# Editing a minibinder against ATP synthase subunit epsilon

The target is F0F1 ATP synthase subunit epsilon from Pseudoalteromonas.

Target sequence: MFSSSMSLKILLPYKVFAQHAEVKHIVAMTRYGAFGILANRLDCVMALSASILECELNDTQRIYIAIDEGMLVKTGNRVFISVRNAVTGLDLHQLRRAVNKQFLQQNEQEKILSRVLAKMESRFIRGLTTFNQR

Starting binder sequence: MSARELRRRARELGPGGPALDMLVRYMRQDPEFYDAAMRVAGMPPRDFDDDPEVLEEIAVRLFEAQERQRRR

In silico complex, binder last:
Amino acid sequence: MFSSSMSLKILLPYKVFAQHAEVKHIVAMTRYGAFGILANRLDCVMALSASILECELNDTQRIYIAIDEGMLVKTGNRVFISVRNAVTGLDLHQLRRAVNKQFLQQNEQEKILSRVLAKMESRFIRGLTTFNQR
Amino acid sequence: MSARELRRRARELGPGGPALDMLVRYMRQDPEFYDAAMRVAGMPPRDFDDDPEVLEEIAVRLFEAQERQRRR
């Protein structure tokens, strides 16, 4: 029952992408920087940026997974990373290319559209609020 | 903070509105993730509930918890 390791499950919207029962260390990227996660870290939730996830399975084995935006949820020794998309099984250069070319470019276009739509919604709501308060 | 304001803020935080709908999908697909999300969201433990209002509330509370952790 005592464990200095974590279980990791990586979820896509339609399947479990990967599972690892014995993970010592996870490095995840947020918009505020990289965070290292060990088994003793308190329960947390983090929004993840499109980036490369690093998982240390043991002293001699590390795996790298290119992930799209998503969320990390840790409860006890269980870690769940739910992301829009993920790619593994490539060298680090190819994984960085996948992040830049496929994930970041698509996300930037979606963010631009979302900002436009939010501004339109804000103008509509502000107009209703001003009208009602008059 | 009202539920309406929480939903608005969840849509404005990266990853935004599509991420909220995606969290609901993840919870429907994986009961272990549902349990973990509910615990971190601070909601009373309960068996899986496929009610969209319950799943959306869990997702919104996850974004709220992330927001509070960011301020530290």

All structures and binding outcomes here are model predictions, so experiments might show something different.

## Alanine in place of Arg25, leucine in place of Gln29

How do these binder edits affect the favourability of binding? It is predicted to rise, and this variant replaces the start as the running best.

On binder helix 2, Leu29 keeps glutamine's contact with target Tyr14 and adds target Lys15. Ala25 settles against target Pro13, which arginine only grazed. Nonpolar side chains may suit these two rings, though neither edit can be credited alone.

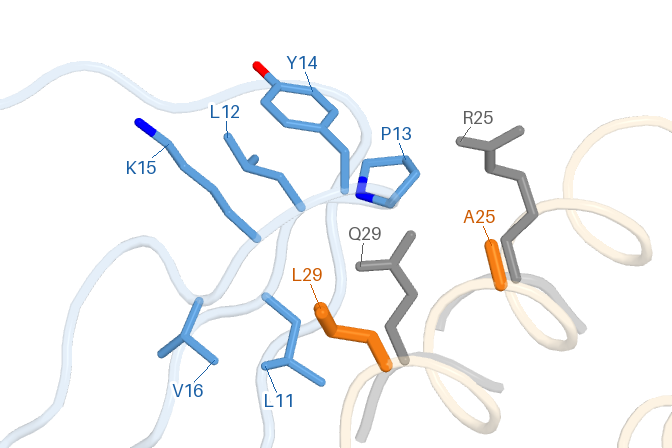
Leucine in place of Gln29 and alanine in place of Arg25 near target Pro13, Tyr14 and Lys15, with old side chains gray, new ones orange and target residues blue. These views use one predicted model apiece and draw its polar contacts as dashes; some don't hold up in repeat predictions, and the text doesn't count them.

## Arginine in place of Pro18, proline in place of Asp47, glutamate in place of Gln66

If the budget covers only improved binders, does this variant qualify? It does: predicted binding goes up, and all three edits are carried forward.

Unlike proline, Arg18 on helix 2 reaches the target, forming a salt bridge with its Glu110 despite lying near its positive Arg84. Glu66 on helix 4 still rests on target Val45, Met46 and Ala47 but loses a backbone hydrogen bond. Binder loop position 47 makes no lasting contact either way. The new charge pair may explain the gain.

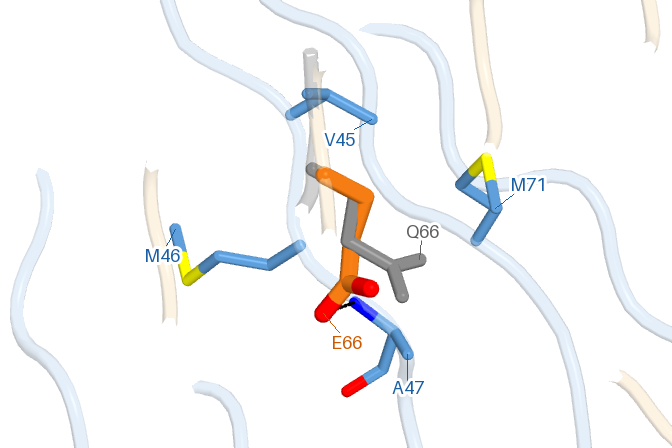
Glutamate in place of Gln66, beside target Val45, Met46 and Ala47.

## Alanine in place of Pro15, arginine in place of Phe33, isoleucine in place of Leu62

How should this variant rank against the running best? Far below it in predicted binding.

No reliable bound arrangement emerges, so only the old contacts offer clues. Phe33 on helix 3 sat against target Leu11, Val73, Phe80 and Ser82, and burying a charge in that largely oily patch is plausibly costly. Leu62 on helix 4 also covered nonpolar target residues, whereas the binder's loop residue Pro15 had no stable partner.

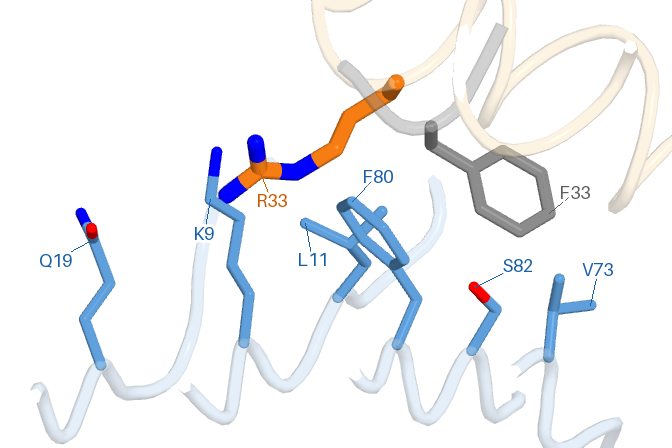
Arginine in place of Phe33, overlaid on the earlier pose near target Leu11, Val73 and Phe80.

## Asparagine in place of Arg18, glycine in place of Glu32, phenylalanine in place of Glu66

What binding outcome is expected relative to the running best? Binding is likely to be severely impaired.

Two salt bridges disappear: binder Arg18 to target Glu110, and binder Glu32 to target Lys9. Glycine also gives up most of the contact with target Phe80 and may loosen helix 3. Phe66 meets the same residues as glutamate, apparently offering little in return.

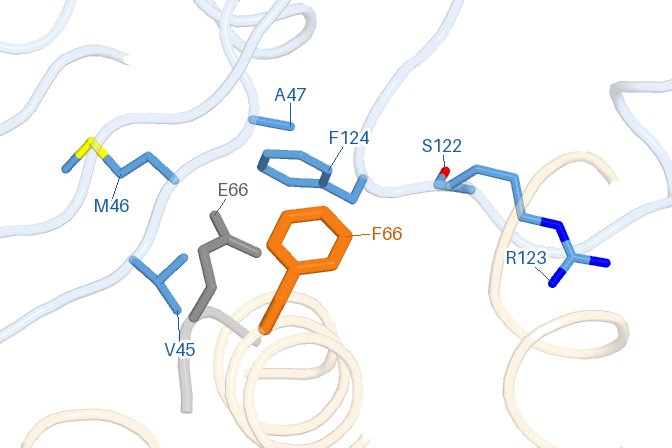
Phenylalanine in place of Glu66, beside target Val45, Met46 and Ala47.

## Phenylalanine in place of Tyr26, methionine in place of Phe33

Would this pair be a gain or a loss for binding? A large predicted loss.

On helix 2, Phe26 preserves tyrosine's packing but lacks the hydroxyl that bonds to the backbone of target Val83. Met33 keeps target Leu11 and Phe80 while losing Val73 and Ser82, and binder Arg18 loses its salt bridge. Both edits look conservative, yet each removes an interaction that may matter.

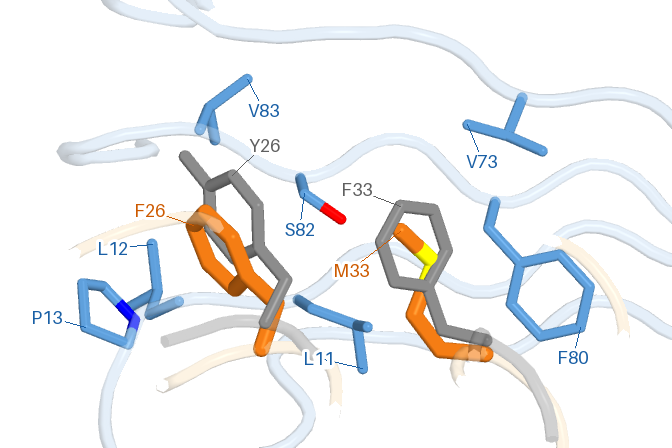
Phenylalanine in place of Tyr26 and methionine in place of Phe33, with target Leu11, Val73, Phe80 and Val83.

## Lysine in place of Leu29, leucine in place of Arg39

Would these edits hurt how the binder sticks? Yes, they are predicted to hurt badly.

Lys29 leaves target Tyr14 and Lys15 and only brushes Pro13, perhaps because the two lysines repel. On helix 3, Leu39 hardly reaches target Thr75, where arginine rested. Both sites loosen, so either could be responsible.

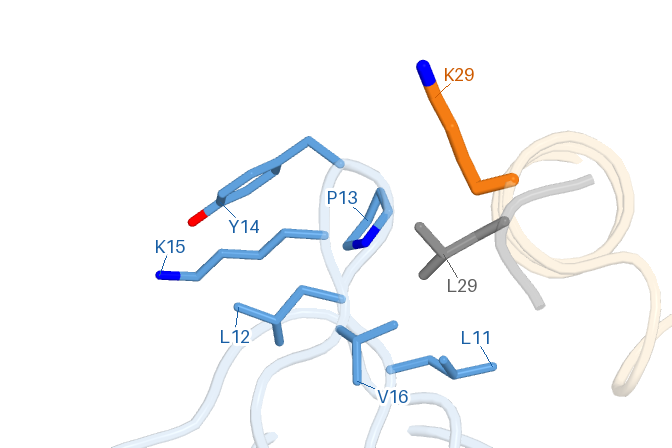
Lysine in place of Leu29, near target Pro13, Tyr14 and Lys15.

## Phenylalanine in place of Met22, methionine in place of Leu29, lysine in place of Arg70

What happens to the favourability of binding? It is predicted to stay about the same, so the running best stands.

On helix 2, Phe22 adds target Pro13, and Met29 adds target Leu11 and Val16. On helix 4, Lys70 still touches target Tyr32 but drops arginine's hydrogen bond to it. Elsewhere, one salt bridge forms and another breaks. The gains and losses may simply cancel.

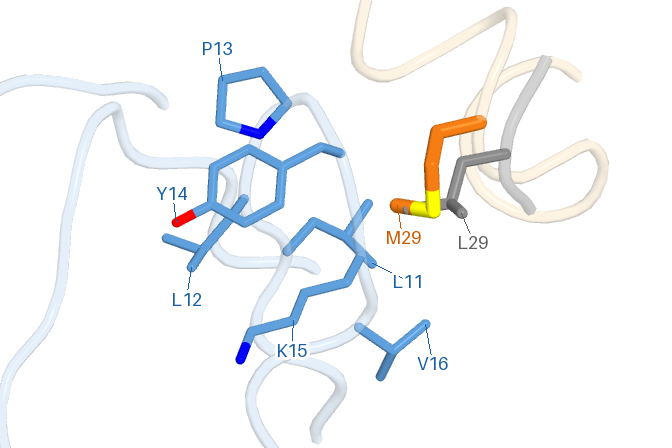
Methionine in place of Leu29, with target Leu11, Tyr14, Lys15 and Val16.

## Leucine in place of Phe33, phenylalanine in place of Leu62, lysine in place of Arg70

Does this variant earn a place among those that improve binding? No, predicted binding falls sharply.

The binder cannot be placed with confidence. Leucine may underfill the space Phe33 occupied, while phenylalanine may crowd the site of Leu62 against target Val45, Met71 and Val73. Lys70 is a weaker suspect, since it also appears in the previous, level variant.

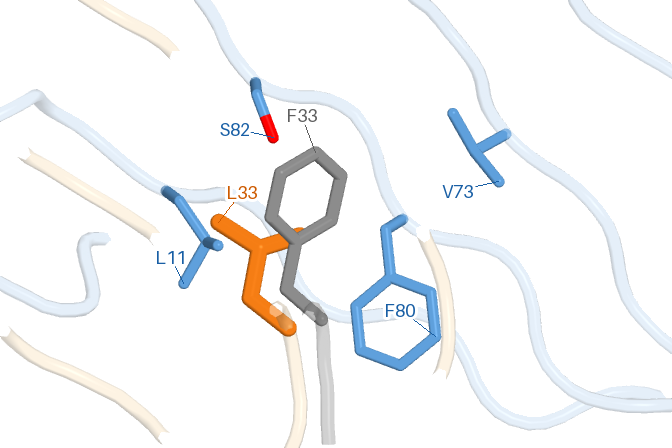
Leucine in place of Phe33, overlaid on the earlier pose near target Leu11, Val73 and Phe80.

## Lysine in place of Leu23, asparagine in place of Tyr26, arginine in place of Glu66

Where does this variant rank against the running best? About level in predicted binding, and its edits are not kept.

Asn26 gives up much of tyrosine's packing and its bond to target Val83, but hydrogen-bonds to target Ser82 and the backbone of Leu12 and Pro13. Lys23 on helix 2 retains target Met71 and also bonds to Ser82, while Arg66 adds contact with Met71. New polar bonds may compensate for the missing ring.

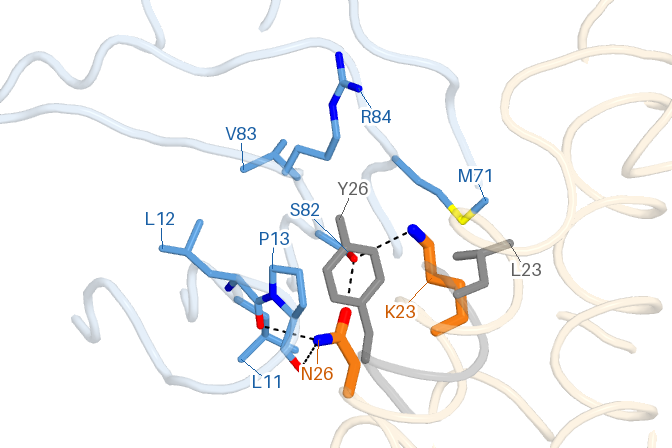
Asparagine in place of Tyr26 and lysine in place of Leu23, with target Leu12, Pro13, Met71 and Ser82.

## Lysine in place of Pro15, methionine in place of Asp30, tryptophan in place of Glu32

What is the expected effect on binding? It is likely to be far weaker than for the running best.

There is no dependable model of this complex. Previously, the binder's loop residue Asp30 and nearby Glu32 both formed salt bridges with target Lys9. Neither replacement can pair with that charge, which seems a likelier cause than the edit at the noncontacting Pro15.

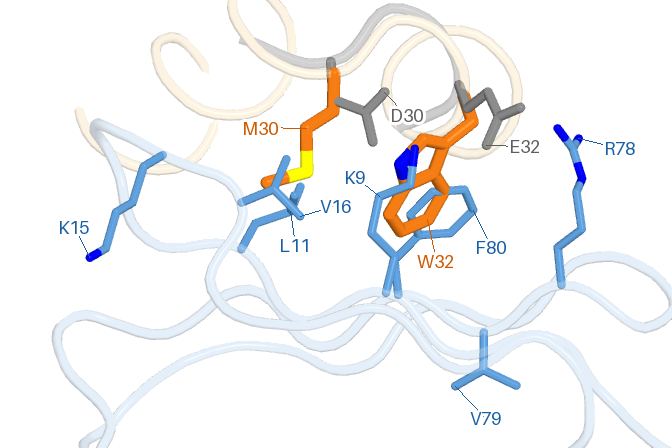
Tryptophan in place of Glu32 and methionine in place of Asp30, overlaid on the earlier pose near target Lys9, Leu11 and Phe80.

## Leucine in place of Tyr26, tyrosine in place of Leu29, leucine in place of Val40

Do these edits add up to a gain or a loss? A heavy loss in modelled binding.

Leu26 loses target Pro13 and Val83, including the backbone hydrogen bond. Tyr29 adds target Val16, and Leu40 on helix 3 adds target Asp43, but binder Ala25, Phe33 and Arg39 each shed a contact. The bulkier pair may shift the binder just as its hold at position 26 weakens.

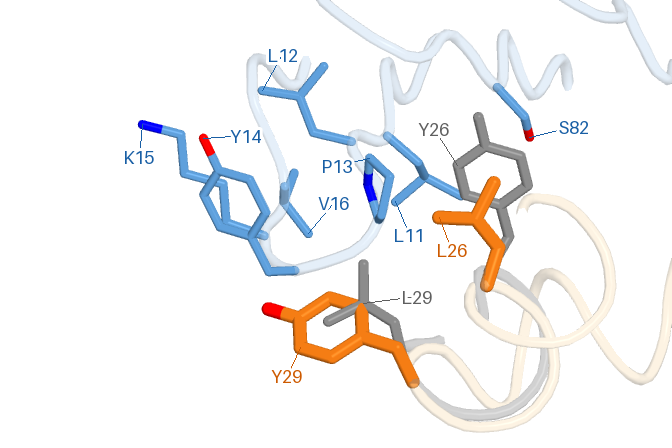
Leucine in place of Tyr26 and tyrosine in place of Leu29, with target Leu11, Pro13, Tyr14 and Val16.

## Isoleucine in place of Met22, phenylalanine in place of Tyr26, leucine in place of Arg39

Would this combination harm binding? Yes, it is predicted to weaken it.

Ile22 touches target Arg84 as methionine did. Phe26 again keeps the ring contacts without the bond to target Val83, and Leu39 again slips away from target Thr75. The repetition suggests that these interactions matter, without separating their effects.

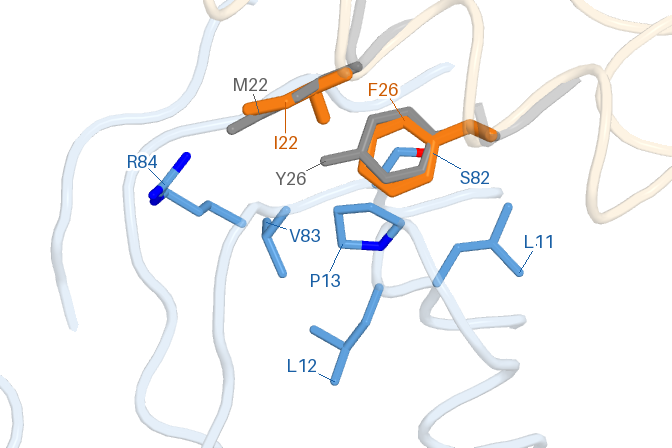
Phenylalanine in place of Tyr26 and isoleucine in place of Met22, near target Pro13, Val83 and Arg84.

## Aspartate in place of Gly17, methionine in place of Leu23, lysine in place of Arg39

How does the favourability of binding respond? It is computed to go up, making this variant the running best.

Lys39 keeps arginine's contact with target Thr75 and adds a salt bridge to target Asp43, a plausible source of the gain. Met23 lies against target Met71 as leucine did. Position 17 on helix 2 still has no lasting target contact, though an indirect contribution is possible.

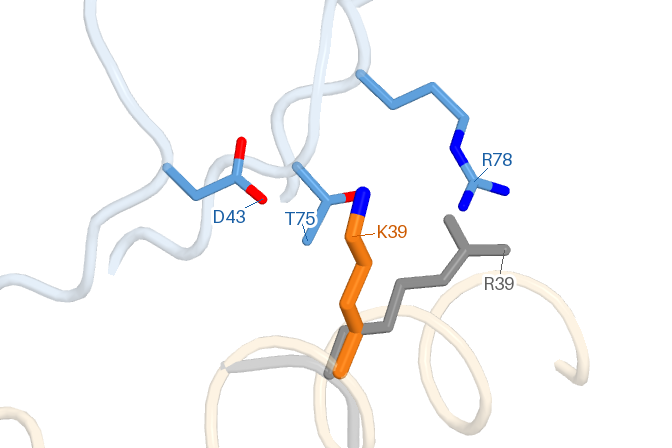
Lysine in place of Arg39, with target Asp43, Thr75 and Arg78.

## Aspartate in place of Ala25, phenylalanine in place of Leu62

With funds only for better binders, is this variant worth making? No, predicted binding goes down.

Asp25 stays on target Pro13, putting a charge against a nonpolar ring. Phe62 keeps target Val45 and Val73 and gains Met71, but binder Met23 and Phe33 lose target Met71 and Val73, respectively. The larger side chain may gain its contact by displacing its neighbours.

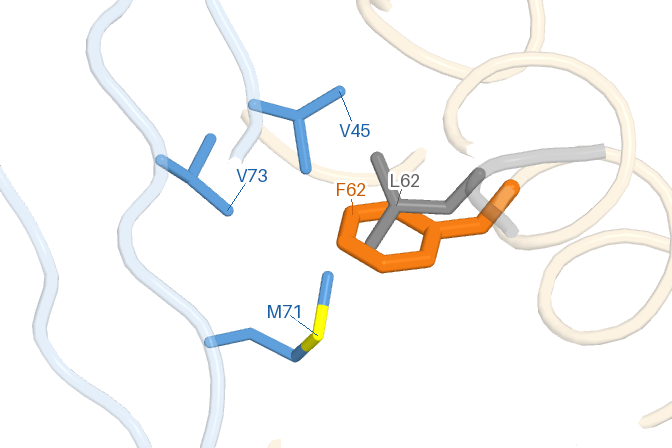
Phenylalanine in place of Leu62, with target Val45, Met71 and Val73.

## Tryptophan in place of Arg18, glutamine in place of Glu32, asparagine in place of Lys39

How does this variant compare with the running best? It ranks below it in predicted binding.

Trp18 rests on target Arg84, removing a meeting of like charges. However, Gln32 reduces the salt bridge with target Lys9 to a hydrogen bond, and Asn39 bonds to target Thr75 but loses the bridge to Asp43. Neutral amides seem to be incomplete substitutes for these charges.

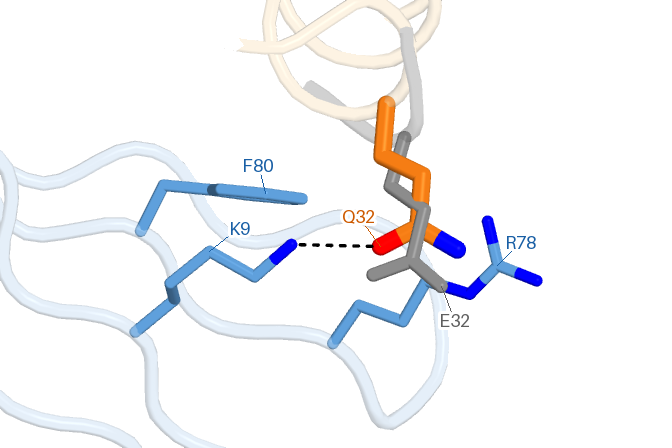
Glutamine in place of Glu32, with target Lys9, Arg78 and Phe80.

## Leucine in place of Tyr26, alanine in place of Leu62, leucine in place of Glu66

What outcome should be expected against the running best? Binding is predicted to be greatly impaired.

No trustworthy pose is found, so the cause is uncertain. Leu26 cannot make tyrosine's bond to target Val83, and Ala62 is probably too short to cover target Val45 and Val73. Leu66 also removes a polar group beside target Met46 and Ala47.

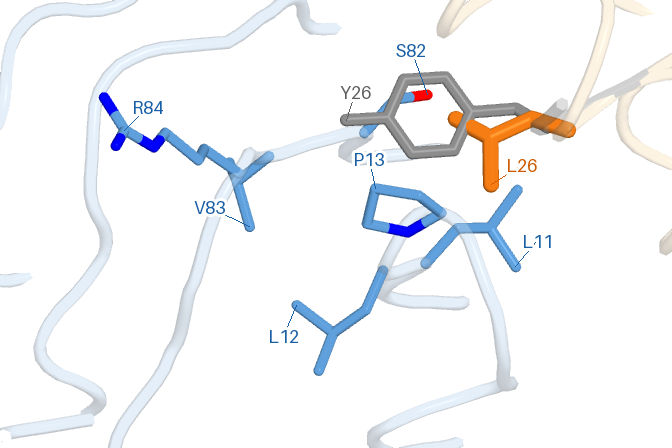
Leucine in place of Tyr26, overlaid on the earlier pose near target Leu11, Pro13 and Val83.

## The edits carried forward

The overall best design is predicted to bind far better than the start, with a confidently modelled interface. It combines Ala25 and Leu29; Arg18, Pro47 and Glu66; and Asp17, Met23 and Lys39.

Final binder sequence: MSARELRRRARELGPGDRALDMMVAYMRLDPEFYDAAMKVAGMPPRPFDDDPEVLEEIAVRLFEAEERQRRR

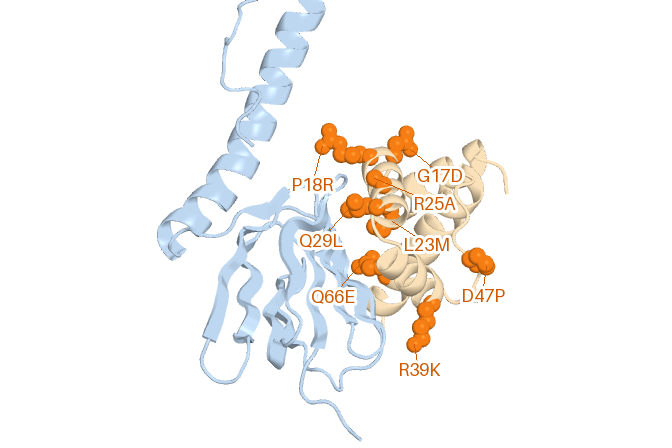
The final complex, with the target pale blue, the binder pale orange and side chains that differ from the start as orange spheres.

## What this target wants from a binder

Because every variant combines edits, the preferences at single positions are inferences. The predictions favour a core built on binder Tyr26 and Phe33. Position 26 appears to need hydrogen bonding to the target backbone: tyrosine supplies it, asparagine holds level alongside other edits, and every variant with phenylalanine or leucine there falls behind. Position 33 favours its aromatic ring against target Leu11, Val73 and Phe80 over arginine, methionine or leucine.

Around that core, the predictions favour alanine at binder position 25, leucine or perhaps methionine at 29, leucine at 62 and a polar side chain at 66. They also favour matched charges, with binder Asp30 and Glu32 facing target Lys9, and binder Lys39 facing target Asp43.

They argue against neutralising those charges, placing aspartate at 25 or lysine at 29, and adding bulk that gains one contact at the expense of its neighbours' fit.